Scientist: How does a nanobody grip a mostly helical surface where hydrophobic side chains lie among acidic ones? It has to cover the first without stranding the charges of the second. The target is a type II toxin-antitoxin system RelE/ParE family toxin from a Deltaproteobacteria bacterium.

The target sequence is: MKDFRVEAVAQTEFEEAAVWYENQRLGLGLEFIAEVDRVLIRIAHTDRFSTAPIATIHGGVIRREFVDRFPYHVIFVETETLRRVIMIRRGSSAPARWRSRI

The starting nanobody is: DVQLVESGGGLVQPGGSLRLSCAYSGSISSRTLMDWYRQAPGKERELVAGIIRDSSNYADSTNYADSVKGRFTISRDSAKNTVYLQMNSLKPEDTAVYYCNAKHILKSPQGDYWGQGTQVTVSS

Backbone model:
Amino acid sequence: MKDFRVEAVAQTEFEEAAVWYENQRLGLGLEFIAEVDRVLIRIAHTDRFSTAPIATIHGGVIRREFVDRFPYHVIFVETETLRRVIMIRRGSSAPARWRSRI
Amino acid sequence: DVQLVESGGGLVQPGGSLRLSCAYSGSISSRTLMDWYRQAPGKERELVAGIIRDSSNYADSTNYADSVKGRFTISRDSAKNTVYLQMNSLKPEDTAVYYCNAKHILKSPQGDYWGQGTQVTVSS
Repeated sequence: MKDFRVEAVAQTEFEEAAVWYENQRLGLGLEFIAEVDRVLIRIAHTDRFSTAPIATIHGGVIRREFVDRFPYHVIFVETETLRRVIMIRRGSSAPARWRSRI
Repeated sequence: DVQLVESGGGLVQPGGSLRLSCAYSGSISSRTLMDWYRQAPGKERELVAGIIRDSSNYADSTNYADSVKGRFTISRDSAKNTVYLQMNSLKPEDTAVYYCNAKHILKSPQGDYWGQGTQVTVSS
């Protein structure tokens, strides 16, 4: 079992998105939180991902998971011992923005 | 380690008003969703109103269920650690136990706190 963390910058991105959705409609932020939580649980507990990583780095790989119903994705670093969420952003963001966070 | 205590419920005639209070203790982050829910006998708990700090303009943002818009107002007094629900033009359909909820976005589900509820009865 790998250790699991969410980096502070990704935590802030998640919080800001949830606030933004709740401002659009009562309860929409709660729905967004539930969908992101489902992804985070999957990242924390999946034994082995079958999809190709989006990049290789020293000591690990970069992986991406999508948030159902919302145009968000979750970027994380995976090593032998750790999964570390580094970005929670809209999928239309510039492609390599996560590179400054590794 | 967050505690929520509702008060202000009671018996009121149709057309009347009540103000519910939700006093909170413990550390509440600025990114906490504060909501009022209600549960009528035989029905599921439903979201009624919510308040959250909009950091872009340093003001609270509020939203309401369609069934209470124009009659209920949610507000916050941060100096008193209290969220209010002002309920005007009450109808028999508003009869329910009202619950205060605080949800820390990053600590779900362990950051989901509930009060014990306060009964509101609208009856002639």

Colleague: Every structure and outcome here comes from comparing computed models, and none is measured. Numbering runs sequentially along each chain, without an antibody scheme. At the start, the binder's CDR3 residues I105 and L106 cover the region around target F14. Binder L33 meets target L30, binder I52 meets target V19, and framework L47 and N63 rest against target L26. Binder D35 lies near target E22, another negative charge.

Scientist: Call the best design so far the parent. Is L106F a neutral mutation for binding?

Colleague: No, it is predicted to help, and it becomes the parent. The ring keeps leucine's contacts with target Q11 and F14, gives up E15 and reaches V6. A larger hydrophobic group probably suits this nonpolar patch.

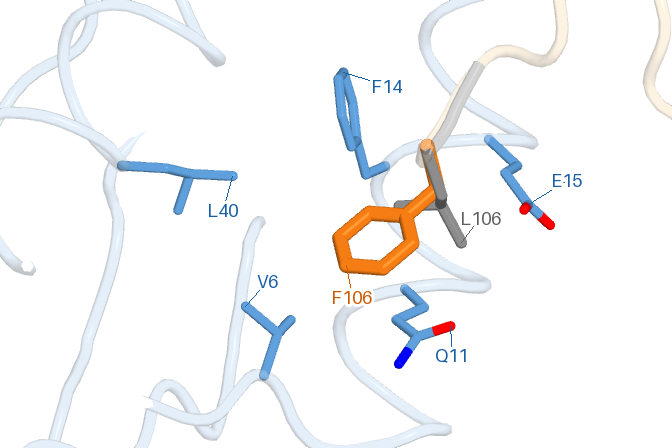
L106F beside target V6, Q11, F14, E15 and L40, with the old side chain gray, the new one orange and target residues blue. Here and below, any dashes link polar atoms that lie close in one sampled model; the text goes by what most predictions agree on, which may be fewer bonds.

Scientist: Is the binder worse than the parent after D54K, K103Y and S108P?

Colleague: Yes, predicted binding is worse. In CDR2, K54 lies against target E16 and V19, where aspartate only grazed V19 and N23. In CDR3, Y103 leaves target L30 for I33 and a hydrogen bond to D37, while P108 makes no lasting contact. Binder I105 loses target E15 and A18, which may outweigh the gains.

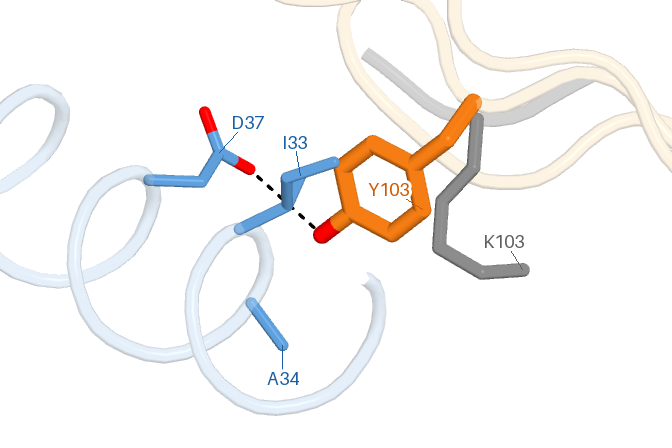
K103Y near target I33, A34 and D37, with the old binder laid onto the new pose.

Scientist: To decide what to keep, should we expect I52Y to bind worse than the parent?

Colleague: Yes, it is expected to be far worse. This CDR2 isoleucine rests on target V19, and with tyrosine the binder has no reliable placement. The ring may be hard to accommodate in this parent, but there are no trustworthy contacts to show why.

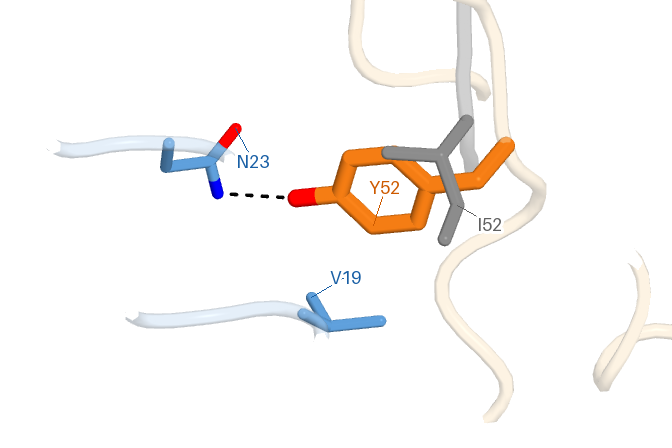
I52Y with target V19 and N23.

Scientist: Tell me whether I52T, K103Y and S108T leave binding better or worse.

Colleague: Worse, in the model. T52 trades target V19 for E22 and a hydrogen bond to N23. Y103 touches target L30 and I33, and T108 has no stable partner. Losing nonpolar cover over V19 may cost something, though this step cannot separate the mutations.

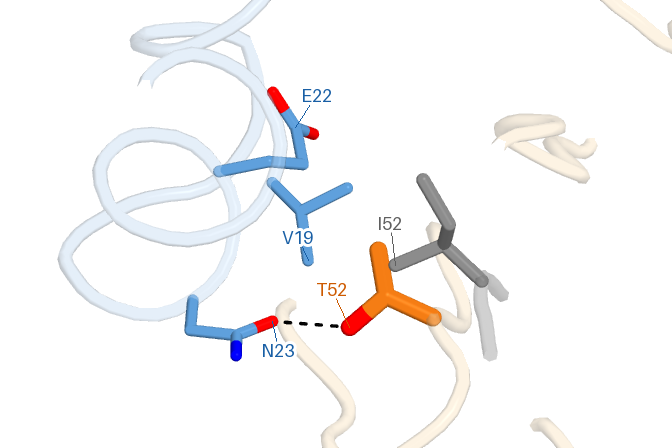
I52T with target V19, E22 and N23.

Scientist: With L33I, would the binder hold on more firmly?

Colleague: No, the predicted hold is about the same, so the parent stays. This CDR1 residue keeps target L30 and loses E22, suggesting that its E22 contact matters little here.

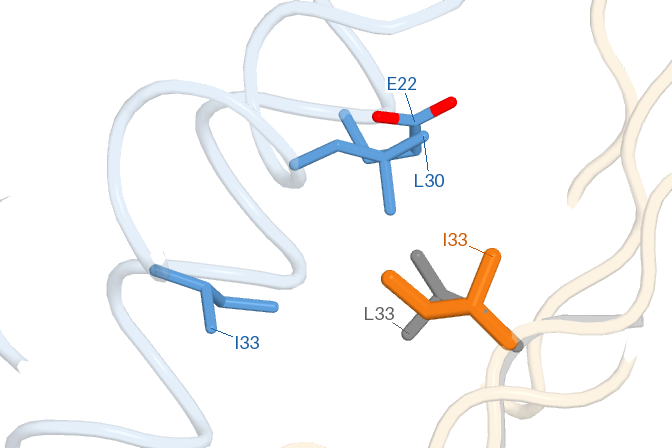
Binder L33I with target E22, L30 and I33.

Scientist: Are S29D, R31N and I52F neutral together?

Colleague: No, they are predicted to be very harmful. In the parent's CDR1, S29 has no regular partner, while R31 touches target E15 and forms a salt bridge with E16. The variant cannot be placed with confidence. Removing a positive charge and adding a negative one near an acidic helix could hurt, as could the ring at binder position 52.

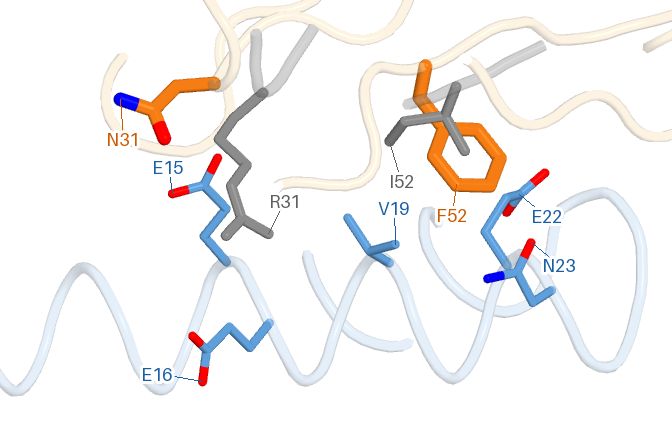
I52F and R31N with target E15, E16, V19, E22 and N23.

Scientist: Does P109G make a worse binder than the parent?

Colleague: Yes, far worse by prediction, with no dependable pose. This CDR3 proline has no lasting target contact, so contacts do not explain it. Glycine may loosen the loop in this particular background.

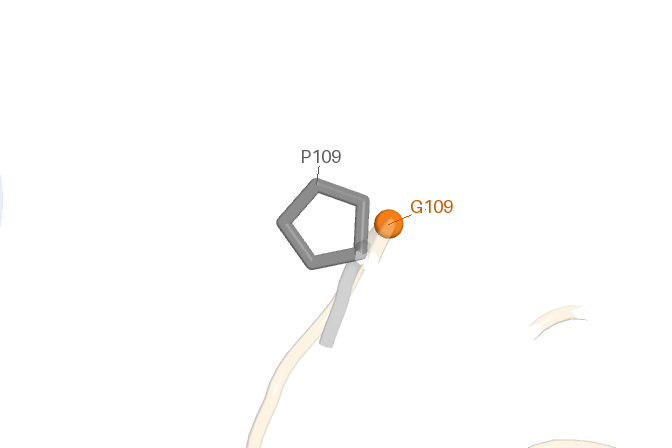
P109G, with no target residue close enough to draw.

Scientist: Should the G111P variant bind worse than the parent?

Colleague: Yes, the model makes it far worse and finds no convincing placement. G111, also in CDR3, does not steadily touch the target. Proline restricts the backbone and may forbid a shape the loop needs.

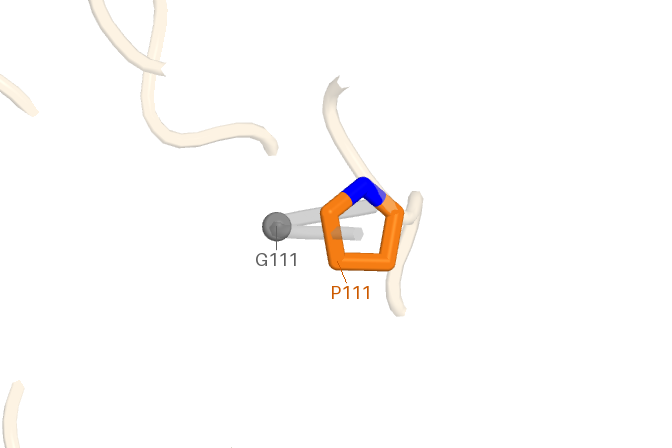
G111P laid onto the earlier design's pose, with no target residue close enough to draw.

Scientist: Do L33F, R53H and D54L leave binding better or worse?

Colleague: Neither; predicted binding is about equal, and the parent stays. F33 adds target A18, G29 and I33 to leucine's contacts, and L54 settles against target E15 and V19. However, H53 loses arginine's faint touch on target V19, and binder I105 loses target A18. Wider contact need not bring a net gain.

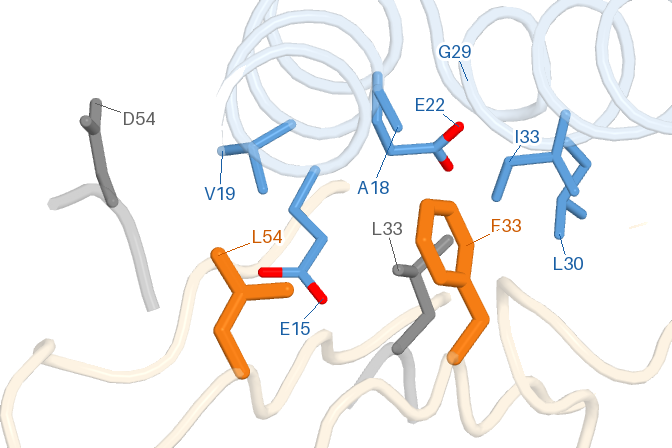
L33F and D54L with target E15, A18, V19, E22, G29, L30 and I33.

Scientist: Would R31V, G50N and I105V give a firmer hold?

Colleague: No, a weaker one is predicted. The pose shifts, and N50 in CDR2 hydrogen-bonds to target E22. But V31 loses arginine's salt bridge, and V105 loses isoleucine's whole footing on target F14, E15, A18 and I33. The shorter side chains plausibly give up more than the new bond returns.

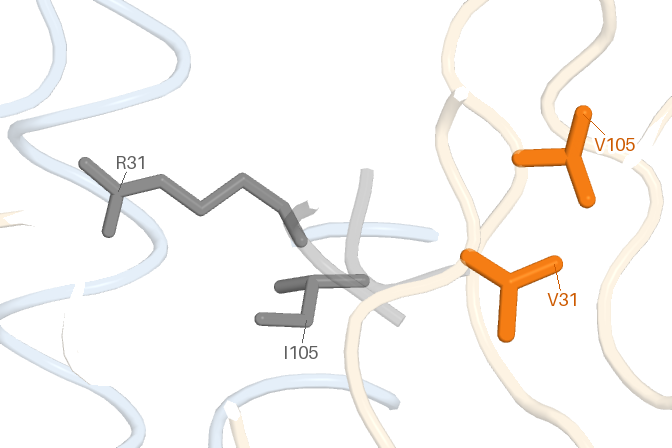
I105V and R31V, with the old binder laid onto the new pose and no target residue close enough to draw.

Scientist: Is K103I neutral?

Colleague: No, it is computed to be strongly detrimental. Lysine lies against target L30, whereas the variant has no reliable pose. A branched, uncharged side chain may be a poor substitute for a long, flexible, positive one beside this acidic surface.

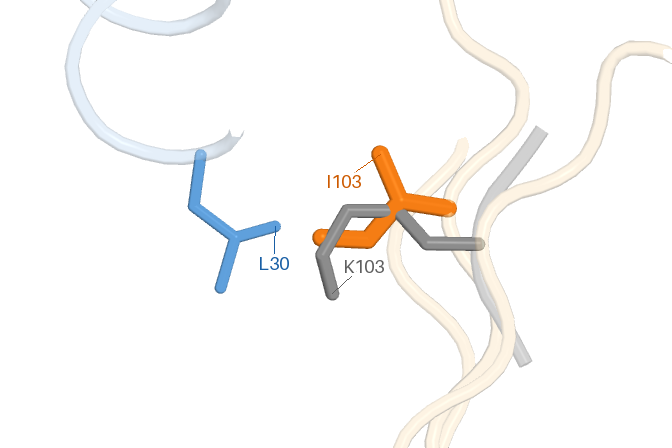
K103I with target L30.

Scientist: Is the binder worse after L33W, I105L and F106V?

Colleague: Yes, it is predicted to bind worse. W33 spreads onto target A18, V19, G29 and I33, but L105 loses target F14 and A18, and V106 loses target V6. Extra bulk in CDR1 apparently does not make up for a poorer CDR3 fit.

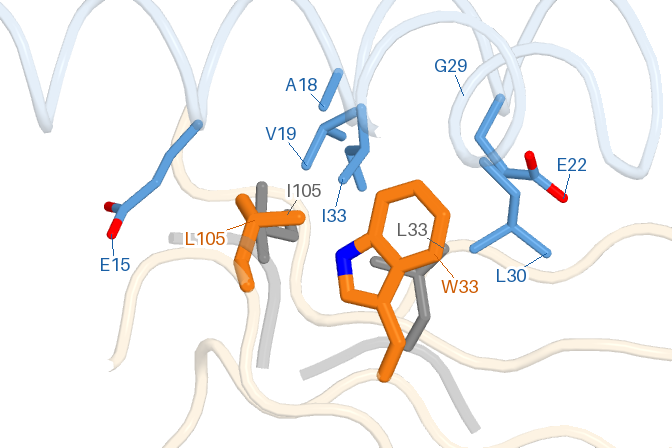
I105L and L33W with target E15, A18, V19, E22, G29, L30 and I33.

Scientist: Should a variant with L33I, D35T and I52Y bind worse than the parent?

Colleague: No, it is predicted to bind far better, and it becomes the parent. Y52 keeps target V19, extends across E22 and N23, and hydrogen-bonds to N23, while binder S61 loses its bond there. Binder I33 retains target L30, and T35, in CDR1, removes the negative charge beside target E22.

Alone, L33I is neutral in the models and I52Y very harmful, so context matters. Perhaps relieving the repulsion lets tyrosine settle near E22, but no step isolates D35T.

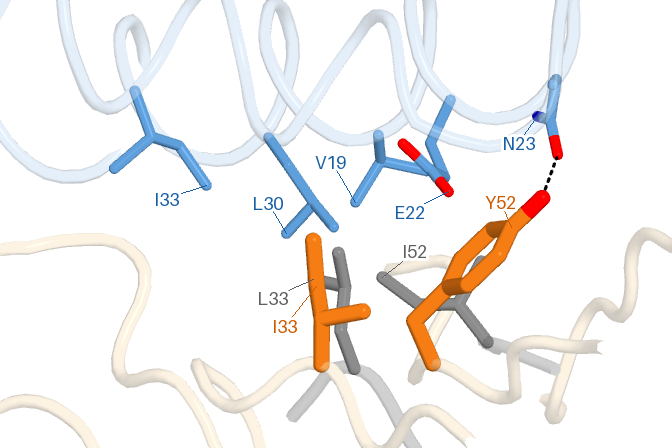
I52Y and L33I with target V19, E22, N23, L30 and I33.

Scientist: Tell me whether I33L, Y52F and K107A do better or worse than this parent.

Colleague: Far worse, by prediction. F52 still covers target V19, E22 and N23 but lacks the hydroxyl for the N23 hydrogen bond. Binder L33 adds target I33, binder D54 loses target V19, and CDR3 position 107 has no stable contact either way. The lost bond is a plausible cause, though a positive charge disappears too.

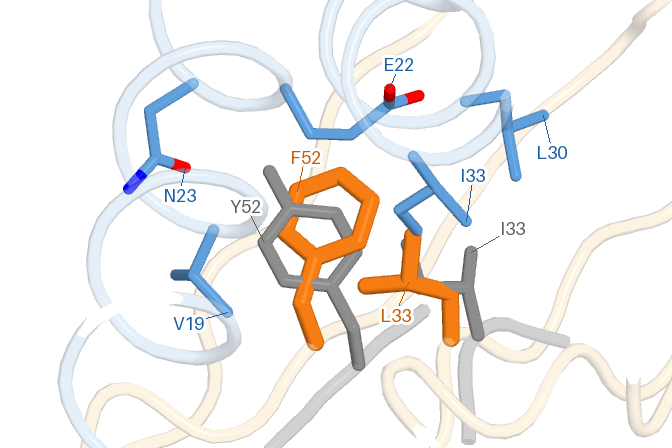
Y52F and binder I33L with target V19, E22, N23, L30 and I33.

Scientist: Would the binder hold more firmly with R31H, D54Y and K103V?

Colleague: No, far less firmly in the model. The parent's R31 now hydrogen-bonds to target Q11 and T12 and forms a salt bridge with E15. H31 reaches only E15, with a hydrogen bond but no salt bridge. Y54 keeps target V19, and V103 sits more closely against target L30 and I33. The loss of arginine's network and of positive charge may explain the fall.

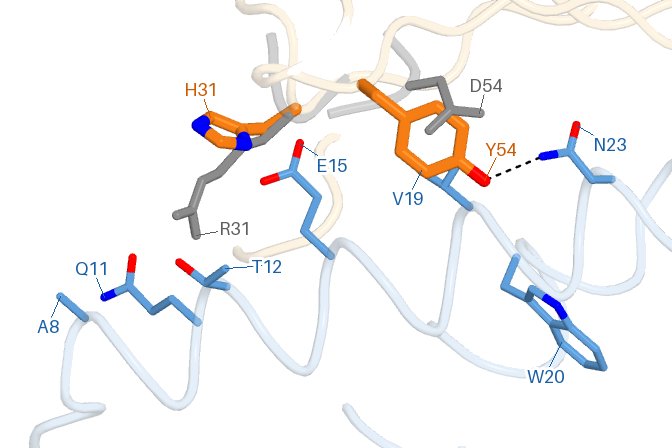
R31H and D54Y with target residues including Q11, T12, E15, V19 and N23.

Scientist: Are I33D, D54E and F106W neutral for binding?

Colleague: No, they are predicted to do severe harm, leaving no trustworthy pose. In the parent, these positions meet target L30, V19 and the V6 patch, respectively. Aspartate against leucine would be unfavorable, and tryptophan may be too large, but neither cause is isolated.

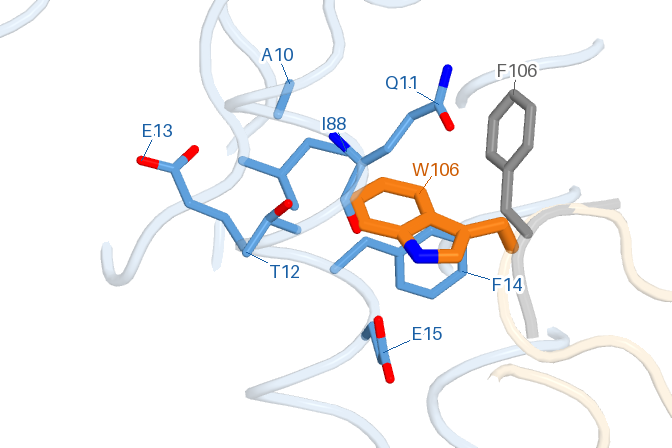
F106W laid onto the earlier design's pose, with target residues including Q11, F14, E15 and I88.

Scientist: Is the binder worse after N57K, P109G and Q110N?

Colleague: No, it is predicted to bind better, and all three are kept. Neither position 57 in CDR2 nor 109 and 110 in CDR3 steadily touches the target, before or after. Elsewhere, binder K103 gains a salt bridge with target D37, perhaps through a loop adjustment. P109G, so damaging alone in an earlier parent, is tolerated in this company.

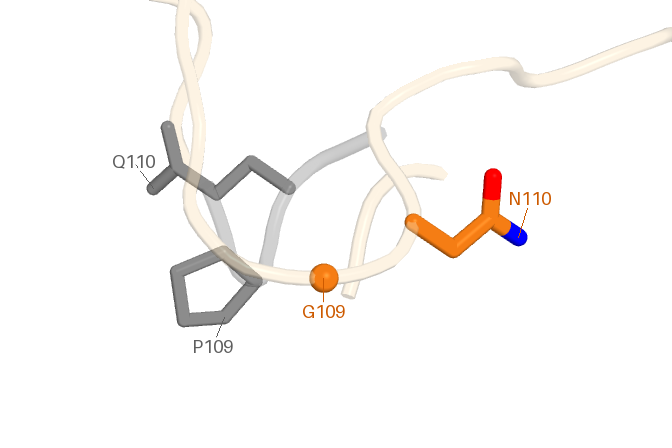
P109G and Q110N, with the old binder laid onto the new pose and no target residue close enough to draw.

Scientist: Which design comes out best overall?

Colleague: That one, carrying L33I, D35T, I52Y, N57K, L106F, P109G and Q110N. It is predicted to bind far better than the start, with a confidently modelled interface.

Its sequence is: DVQLVESGGGLVQPGGSLRLSCAYSGSISSRTIMTWYRQAPGKERELVAGIYRDSSKYADSTNYADSVKGRFTISRDSAKNTVYLQMNSLKPEDTAVYYCNAKHIFKSGNGDYWGQGTQVTVSS

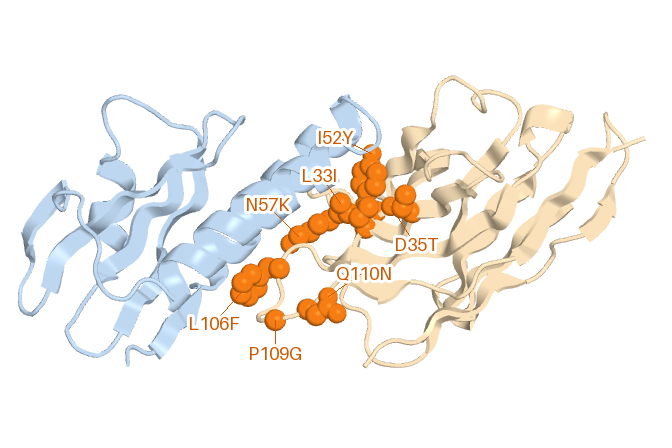
The final complex, with the target pale blue, the binder pale orange and side chains that differ from the start as orange spheres.

Scientist: So what does this target want from a binder?

Colleague: The predictions favor closely fitted hydrophobic contacts: binder I105 over target F14, A18 and I33, binder F106 against target V6, F14 and L40, and a nonpolar residue at binder position 33 facing target L30. Framework L47 and N63 cover target L26. Tyrosine at binder position 52 spans target V19 and bonds to N23, but is favored only alongside binder I33 and T35.

They also favor long, positive side chains for the target's acids, with R31 at target E15 and K103 at target D37, and an uncharged residue at binder position 35. They argue against replacing those positive residues, reshaping I105, shrinking F106 or putting an acid opposite target L30, although much of that evidence comes from combined mutations. Changes involving glycine or proline in CDR3 are risky even away from the target, and need judging in each new parent.